Changing a minibinder against a LysR family regulator

The target is a LysR family transcriptional regulator from an Alphaproteobacteria bacterium.

Target sequence: MAKPTLRIDLEGGGAIGPGKARLLELIRETGSLAAAARGLRMSYRRAWLLVNSLEQSFGLDMTRAQAGGRSGGRTELTEAGHAILATYRAAERACLRATAKPLAALDALVRSEPQRNQAGAKAAVVGLKSCAKRQKRVQSKTAATASDKT

Starting minibinder, the first template: MIVRGKEVEGTYLFVIIDDDGNAYAMNVKDSDIEKLKKLGLDDFLKEHEREKITVEDALEVIKEFEEEEEE

Backbone model:
């Protein structure tokens, strides 16, 4: 089933998309940038770079460290971090609602064009059969996330 | 004690592994770098907030810093 991927580009440069939003969510949930990075299967440094990219994009701190003794400090979202995450998710929900009909139409076109999975030896022969019989891709090989980098 | 730091876009990431085997990450802005120069590292660390991380995370960051220096 087709779904949109939302990337919001800012006039001053920078962007927020699903990856940066998920990182903020994991920081909020775990209280740790290191744990959030592990949840996304990325190094601590890469997660840190994504947070810094957001901070540069918005000109606001997204996280703050809390003092901690031997148990270690924690990392939490600032008020700005919470607001930006909430705004992104609200925009994402609105995008899903607004695109529901066109994406359903896109799904119908994919179901009616089966040759791609049979494109090998059988596409030319099977073209006379029902076009809707083909196995549906959960996600196109053109997955928009592959081209949407932040 | 091991301390390593690298600048990215006006912010420094420092990684510290102390003699007790605890590891930390510390985010230092350009605005704080003059304080670091004035205070020296030991005094600056007493005043600056940091996140506890695993030693494995710290070593990975250090390895990444060293790979970047090899150009």
């Amino acid at each position: 089933m087709a779904k949109p991927t939302l990337r919001i580009d800012l006039e001053g440069g920078g962007a927020i998309g699903p990856g940066k939003a998920r990182l903020l969510e994991l920081i909020r949930e775990t209280g740790s940038l290191a744990a959030a990075a592990r949840g996304l299967r990325m190094s601590y440094r890469r997660a840190w770079l994504l947070v810094n990219s957001l901070e540069q994009s918005f000109g606001l701190d997204m996280t703050r460290a809390q003092a901690g003794g031997r148990s270690g400090g924690r990392t939490e979202l600032t008020e700005a971090g919470h607001a930006i995450l909430a705004t992104y998710r609200a925009a994402e929900r609105a995008c899903l609602r607004a695109t529901a009909k066109p994406l359903a139409a896109l799904d119908a076109l994919v179901r009616s064009e089966p040759q791609r999975n049979q494109a090998g030896a059988k596409a030319a022969v099977v073209g006379l059969k029902s076009c809707a019989k083909r196995q549906k891709r959960v996600q196109s090989k053109t997955a928009a996330t592959a081209s949407d980098k932040t | 004690m091991i301390v390593r730091g690298k600048e990215v876009e006006g912010t420094y990431l420092f990684v510290i592994i102390d003699d007790d085997g605890n590891a930390y990450a510390m985010n230092v802005k350009d605005s704080d770098i003059e304080k670091l120069k004035k205070l020296g590292l030991d005094d600056f660390l007493k005043e600056h907030e940091r996140e506890k991380i695993t030693v494995e995370d710290a070593l990975e960051v250090i390895k990444e810093f060293e790979e970047e220096e090899e150009e």

Nothing here is measured: every structure and every effect on binding comes from computational prediction.

1. Problem: What follows from changing the binder's threonine 11 to tyrosine, asparagine 27 to leucine, lysine 52 to leucine and glutamate 68 to aspartate? Solution: Predicted affinity falls. In the template, Thr11 and Asn27 rest against target Trp48, Lys52 meets target Gly72, and Glu68 forms a salt bridge with target Arg45. The variant has no reliable placement, so no single change can be blamed. The template stays.

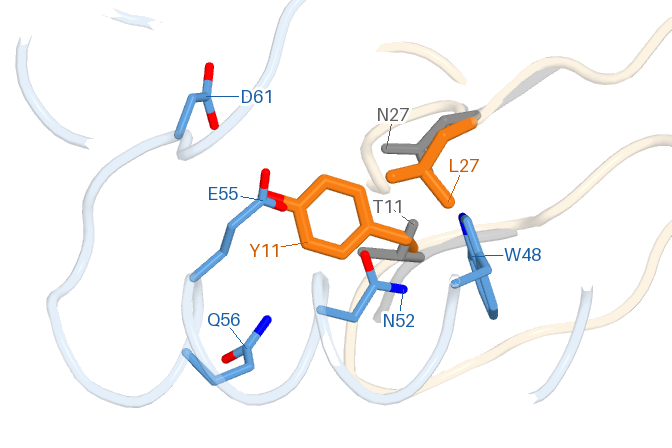
Asparagine 27 to leucine and threonine 11 to tyrosine, overlaid on the template's pose near target Trp48, with old side chains gray, new ones orange and target residues blue. The close-ups each come from a single predicted structure, whose polar contacts are dashed; the text counts only contacts that most of the models share.

2. Problem: How does the binder fare with lysine 29 to tyrosine, glutamate 51 to serine and glutamate 64 to aspartate? Solution: There is a predicted loss, and the docking becomes uncertain. The template's Lys29 pairs with target Asp61, and its Glu64 hydrogen-bonds to target Ser43. Its Glu51 bonds to target Ser32, Thr75 and the backbone of Leu33 and Ala34. Tyrosine lacks the positive charge, and the shorter replacements may not reach their partners.

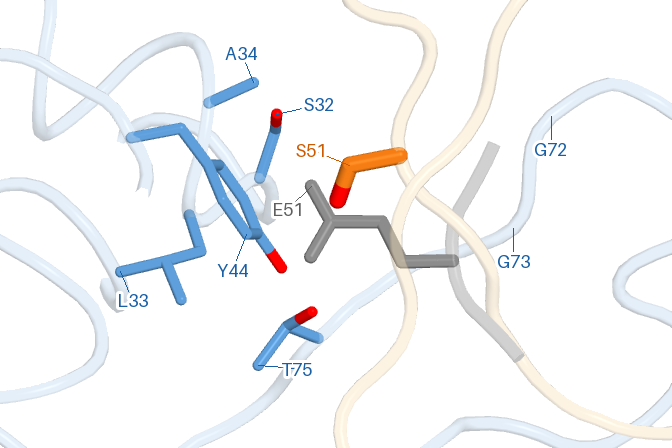
Glutamate 51 to serine, beside target Ser32, Leu33, Ala34 and Thr75.

3. Problem: What about glutamate 51 to methionine, lysine 52 to glutamine, glutamate 64 to leucine and phenylalanine 65 to aspartate? Solution: Predicted affinity drops, with no trustworthy pose. Methionine and leucine cannot reproduce the hydrogen bonds of the binder's glutamates, and aspartate removes the ring that lies against target Arg45. Any of these could contribute.

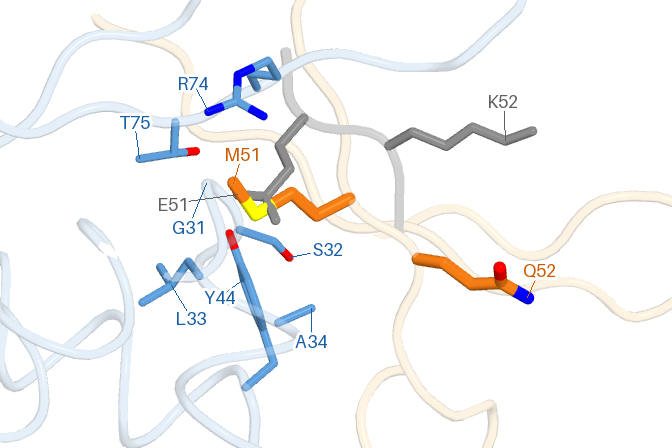
Glutamate 51 to methionine and lysine 52 to glutamine, near target Ser32, Leu33 and Thr75.

4. Problem: Suppose the binder takes threonine 11 to isoleucine, glutamate 64 to threonine and glutamate 68 to lysine? Solution: The result is a predicted loss and an unsettled placement. Both glutamates, on the binder's third helix, contact target Arg45. Removing their negative charges and adding a positive one plausibly repels that arginine, though the effect of Ile11 cannot be separated.

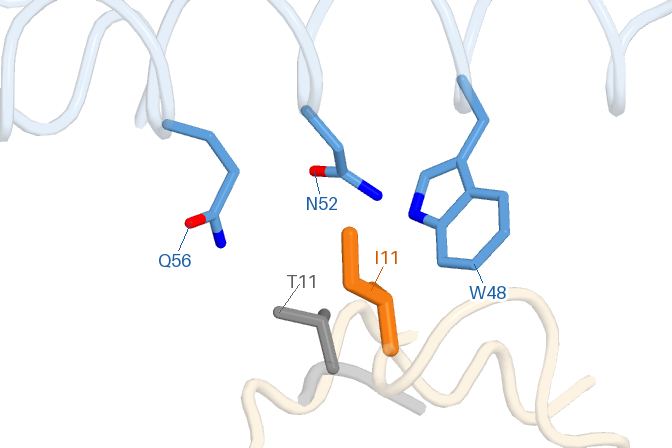
Threonine 11 to isoleucine, with target Trp48, Asn52 and Gln56.

5. Problem: What does glutamate 49 to leucine do alone? Solution: Predicted affinity is essentially unchanged. In this binder loop, Glu49 lies against target Ala65, while leucine also reaches target Gln66 and Ala67. The wider contact brings no clear benefit, and the charge appears dispensable. The template keeps its glutamate.

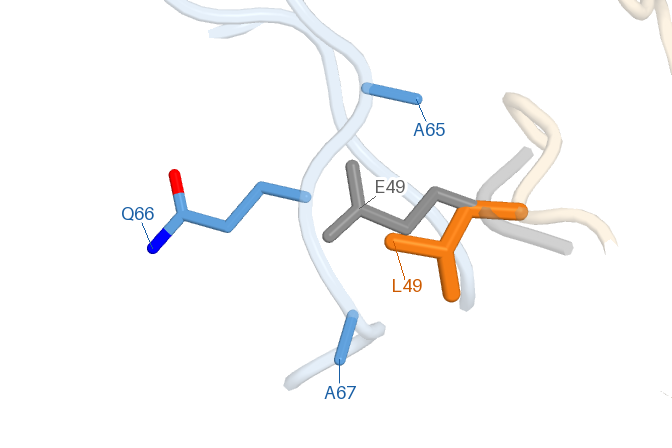
Glutamate 49 to leucine, along target Ala65, Gln66 and Ala67.

6. Problem: And leucine 13 to lysine alone? Solution: This brings a predicted loss. Leu13, on the binder's second strand, sits against target Trp48, whereas the lysine variant cannot be placed with confidence. The likely reason is that a charged side chain is poorly suited to covering this aromatic surface.

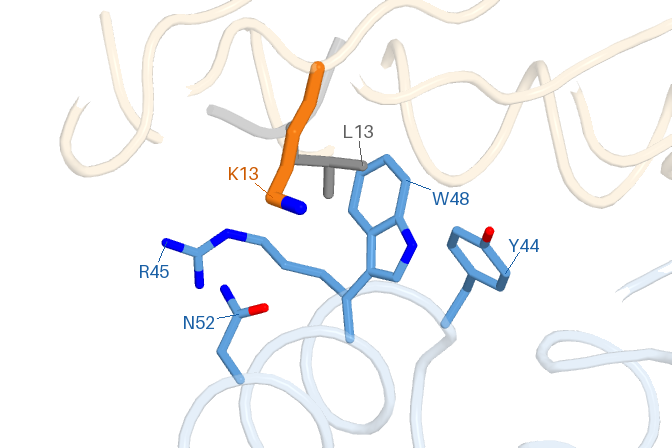
Leucine 13 to lysine, near target Tyr44, Arg45 and Trp48.

7. Problem: What comes of threonine 11 to valine, lysine 52 to tyrosine and glutamate 64 to lysine? Solution: Predicted affinity falls, and no dependable complex emerges. Valine removes a hydroxyl near target Trp48, tyrosine puts a ring where lysine meets target Gly72, and the binder's Lys64 brings positive charge toward target Arg45. Repulsion is one possible cause.

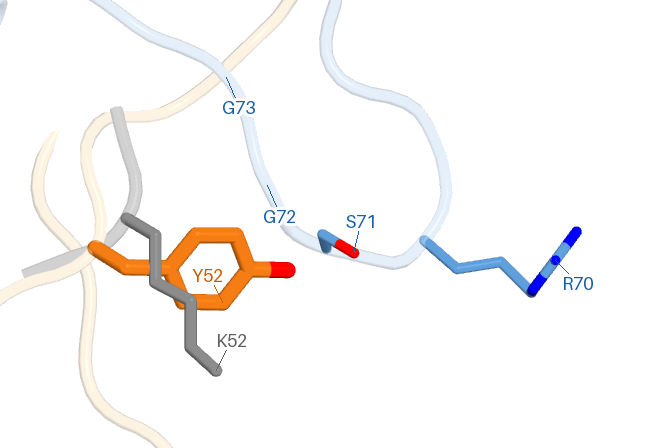
Lysine 52 to tyrosine, beside target Arg70, Ser71, Gly72 and Gly73.

8. Problem: How do threonine 11 to phenylalanine, glutamate 51 to glutamine, aspartate 57 to tyrosine and valine 61 to tyrosine act together? Solution: They give a predicted loss, leaving the pose in doubt. The template's Asp57 forms a salt bridge with target Arg38, which tyrosine cannot make. Its small Val61 fits against target Tyr44 and Arg45, where a ring may be too bulky.

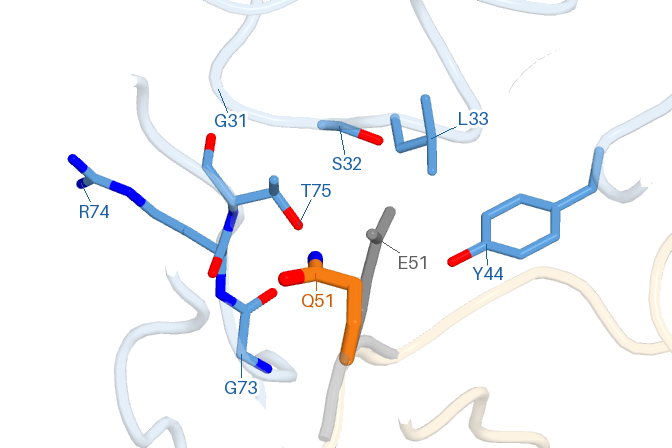
Glutamate 51 to glutamine, overlaid on the template's pose near target Ser32, Leu33 and Thr75.

9. Problem: What happens with lysine 29 to glutamate, glutamate 49 to asparagine, arginine 50 to histidine and glutamate 51 to leucine? Solution: Predicted affinity declines, and the binder finds no convincing position. Its Arg50 only grazes the target, so the likelier culprits are Glu29, which would face target Asp61 with a like charge, and Leu51, whose side chain cannot hydrogen-bond.

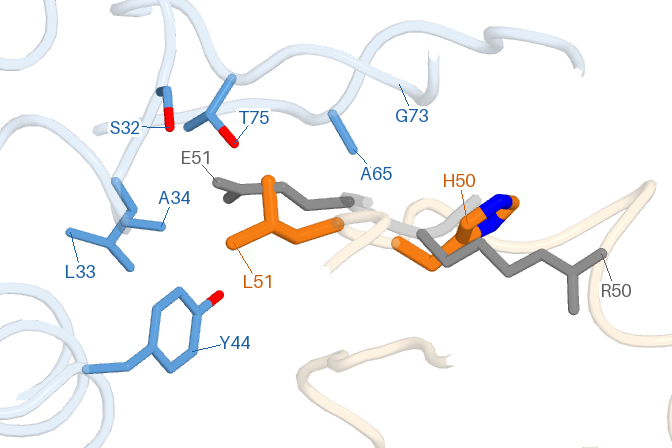
Glutamate 51 to leucine and arginine 50 to histidine, overlaid on the template's pose near target Ser32, Leu33 and Ala65.

10. Problem: What is the effect of glutamate 9 to serine? Solution: Predicted affinity rises sharply. In the template, this loop residue only brushes target Gln56. Serine settles against it and hydrogen-bonds to it through the binder's backbone, so a small, uncharged side chain probably lets the loop come closer. This variant becomes the template.

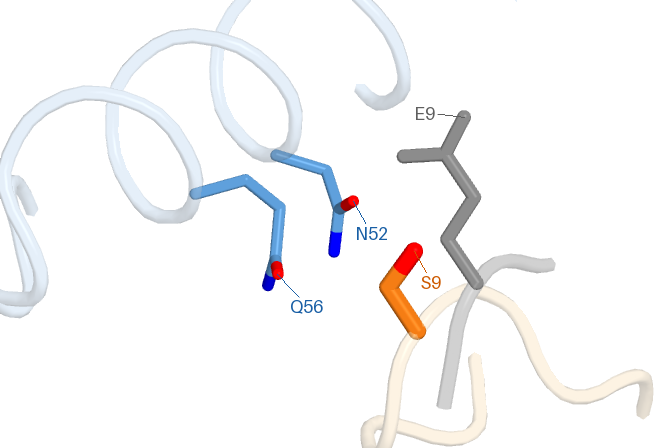
Glutamate 9 to serine, with target Asn52 and Gln56.

11. Problem: How does the binder respond to asparagine 27 to tyrosine, glutamate 49 to phenylalanine and isoleucine 53 to methionine? Solution: The predicted loss is large, with no credible docking. In the current template, Asn27 hydrogen-bonds to target Trp48, Glu49 bonds to the backbone of target Gly68, and Ile53 touches target Tyr44. The new rings may disrupt those bonds or crowd the interface. The template stands.

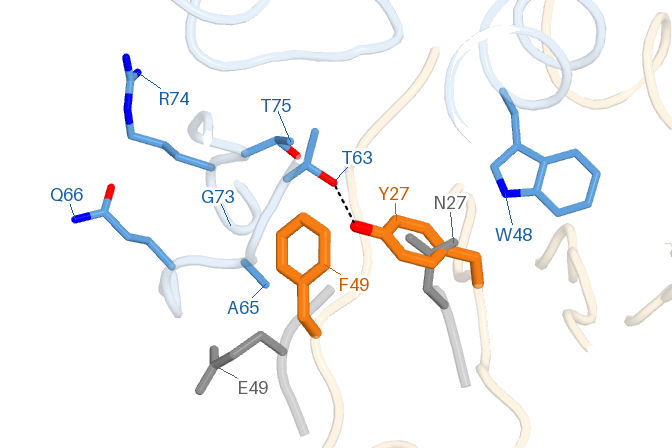
Glutamate 49 to phenylalanine and asparagine 27 to tyrosine, with target Trp48, Ala65 and Gln66.

12. Problem: What about threonine 11 to aspartate, asparagine 27 to lysine, isoleucine 53 to valine and glutamate 71 to glutamine? Solution: There is a predicted gain. The binder's Asp11 trades contact with target Trp48 for hydrogen bonds to target Asn52 and Gln56. Its Lys27 loses asparagine's bond to Trp48 but still lies along the ring, and forms salt bridges with target Glu55 and Asp61. Val53 keeps the contact with target Tyr44, and Gln71 has no lasting partner. The binder's Ser9 also shifts from target Gln56 to Asn52 and Ser53. The new polar pairings probably explain the gain, though no change is isolated. All four enter the template.

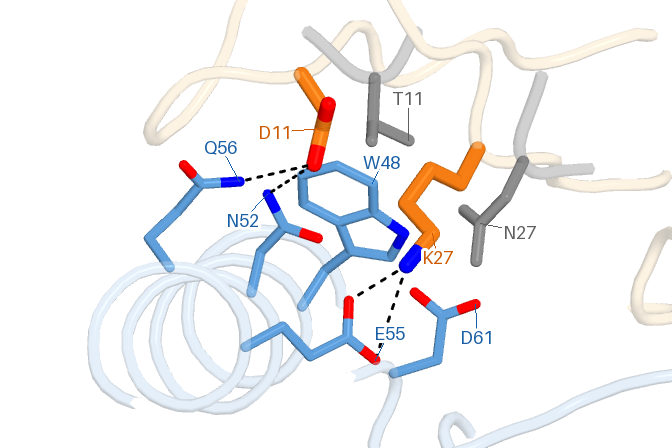
Asparagine 27 to lysine and threonine 11 to aspartate, with target Trp48, Asn52, Glu55, Gln56 and Asp61.

13. Problem: What does glutamate 49 to proline do alone? Solution: Predicted affinity holds about level. Proline stays against target Ala65 but gives up the glutamate's hydrogen bond to that residue's backbone, suggesting that the bond adds little. The template is unchanged.

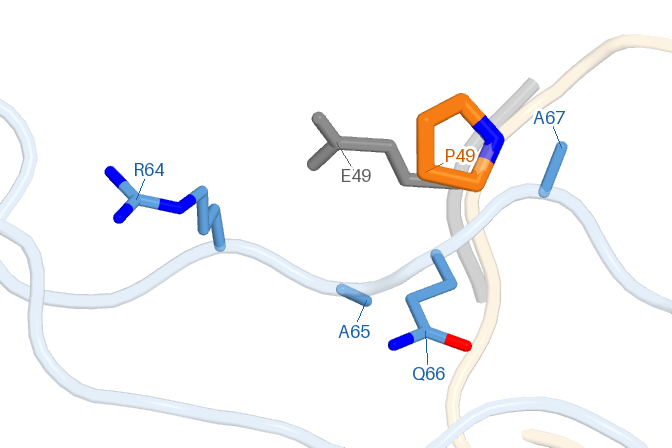
Glutamate 49 to proline, beside target Ala65 and Gln66.

14. Problem: Suppose the changes are valine 8 to methionine, tyrosine 24 to phenylalanine, glutamate 51 to arginine and phenylalanine 65 to leucine? Solution: Predicted affinity falls steeply, and the placement is unreliable. The template's Val8 nestles among target Arg45, Trp48 and Leu49, its Tyr24 meets target Arg70, and its Phe65 meets Arg45. Arginine at binder position 51 may be especially disruptive, since it offers hydrogen-bond donors where the target backbone appears to need an acceptor.

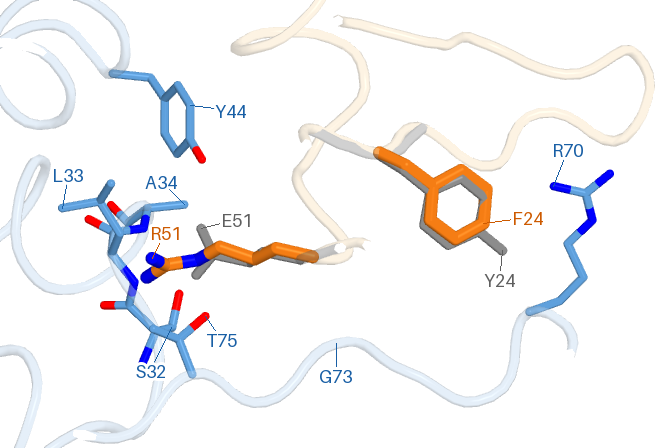
Glutamate 51 to arginine and tyrosine 24 to phenylalanine, overlaid on the template's pose near target Ser32, Leu33 and Arg70.

15. Problem: What follows from serine 9 to glutamate, leucine 45 to isoleucine and glutamate 51 to leucine? Solution: A large predicted loss follows, without a well-defined pose. The binder's Leu45 makes no persistent target contact, so the other changes are more suspect. One undoes the gain of variant 10, and the other removes the bonds to target Ser32, Tyr44 and the backbone of Leu33 and Ala34.

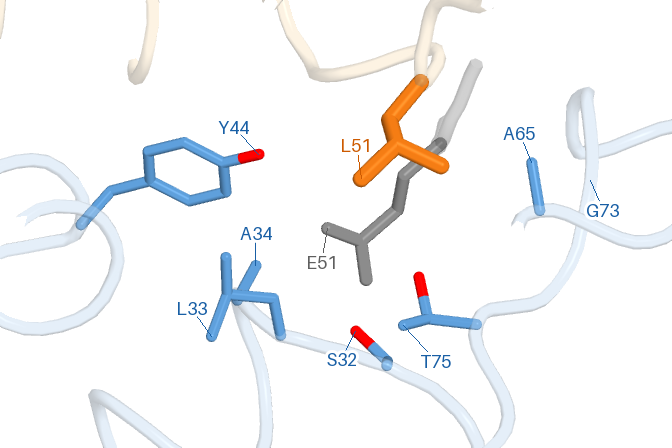
Glutamate 51 to leucine, near target Ser32, Leu33, Ala34 and Tyr44.

16. Problem: How does the binder fare with valine 8 to phenylalanine, alanine 25 to tryptophan, glutamate 60 to histidine and glutamate 64 to glutamine? Solution: Predicted affinity drops a long way, and the docking is uncertain. The template's small Val8 and Ala25 sit against target Trp48 and Tyr44 respectively, so large rings there may hold the proteins apart. The other changes remove negative charge near target Ser43 and Arg45.

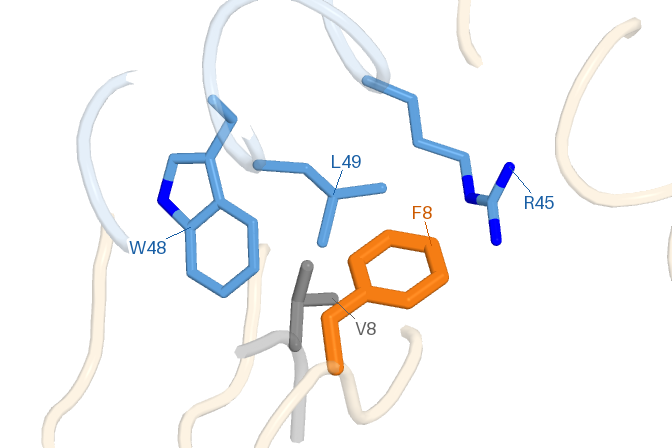
Valine 8 to phenylalanine, with target Arg45, Trp48 and Leu49.

17. Problem: What comes of alanine 25 to glycine, glutamate 49 to proline and valine 53 to isoleucine? Solution: Predicted affinity rises. The binder's Gly25 all but leaves target Tyr44, while Ile53 keeps that contact and also reaches target Ala34. Pro49 remains against target Ala65, and neighboring His48 and Arg50 gain hydrogen bonds to the backbone of target Gly68, although binder Glu51 loses its bond to Tyr44. Since proline alone is neutral, the gain probably needs one or both of the other changes. All three enter the template.

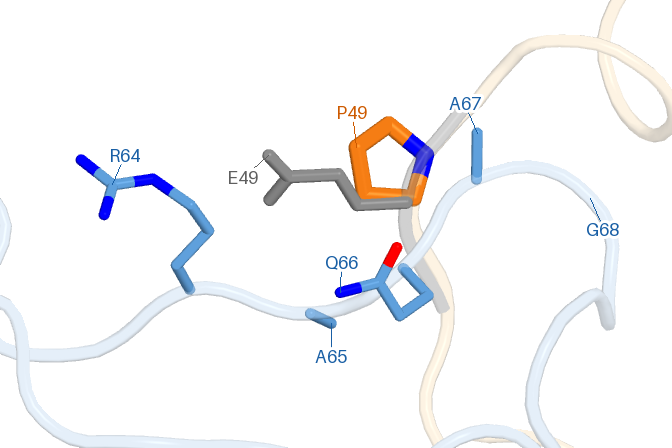
Glutamate 49 to proline, along target Ala65, Gln66, Ala67 and Gly68.

18. Problem: What happens with alanine 23 to glycine, glycine 25 to alanine, phenylalanine 65 to tyrosine and glutamate 68 to aspartate? Solution: The variant shows a large predicted loss. Binder position 23 stays clear of the target, and Ala25 regains contact with target Tyr44. Tyr65 still touches target Arg45, and Asp68 keeps the salt bridge to it. Elsewhere, binder Glu51 bonds to Tyr44 and Glu64 pairs with Arg45, but Ser9 loses its hold on target Leu49, Asn52 and Ser53. That loss may matter, though the contacts at the changed positions do not explain the fall.

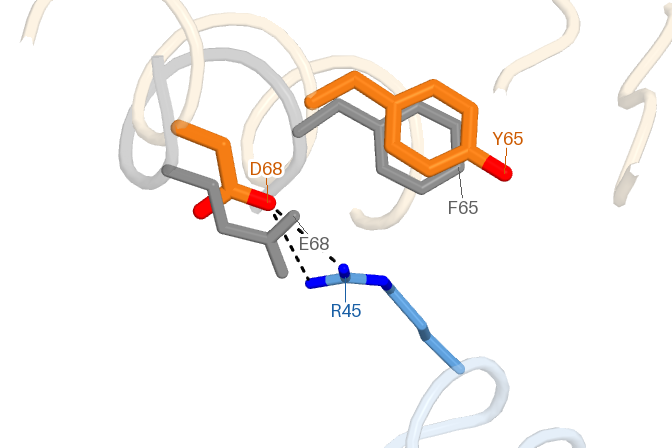
Glutamate 68 to aspartate and phenylalanine 65 to tyrosine, beside target Arg45.

The best design overall is variant 17, with a confidently modelled interface and a large predicted gain over the start. It carries Ser9, Asp11, Gly25, Lys27, Pro49 and Gln71.

Final sequence: MIVRGKEVSGDYLFVIIDDDGNAYGMKVKDSDIEKLKKLGLDDFLKEHPREKITVEDALEVIKEFEEEEEQ

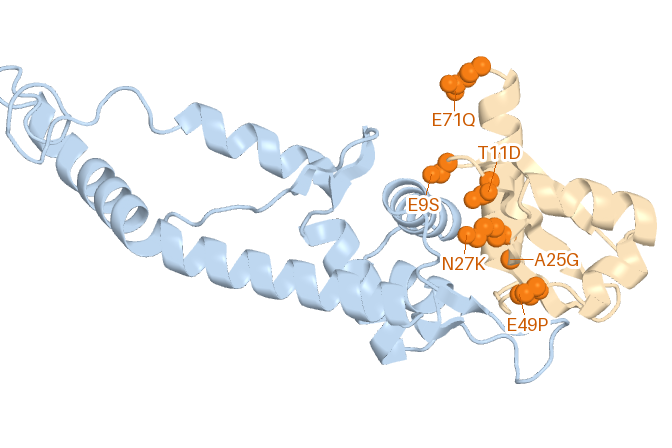
The final complex, with the target pale blue, the binder pale orange and side chains that differ from the start as orange spheres.

Against this target, the predictions favor nonpolar Val8 and Leu13 on the binder to cover target Trp48, and a small serine at position 9 beside target Asn52 and Ser53. They favor binder Asp11 for hydrogen bonds to target Asn52 and Gln56, and Lys27 and Lys29 for the acidic patch of target Glu55 and Asp61. On the third helix, they favor keeping Asp57 opposite target Arg38, with Val61, Glu64, Phe65 and Glu68 around target Arg45. Binder Glu51 appears to anchor target Ser32, Leu33 and Ala34: every variant replacing it shows a predicted loss, though always alongside other changes. Near target Tyr44, the favored binder pair is Gly25 and Ile53, while position 49 tolerates glutamate, leucine or proline.

The clearest choices to avoid on the binder, each tested alone, are lysine at 13 and glutamate at 9. Less certainly, the predictions disfavor bulky side chains at 8, 25 and 61, hydrophobic ones at 11, and positive charges facing target Arg45.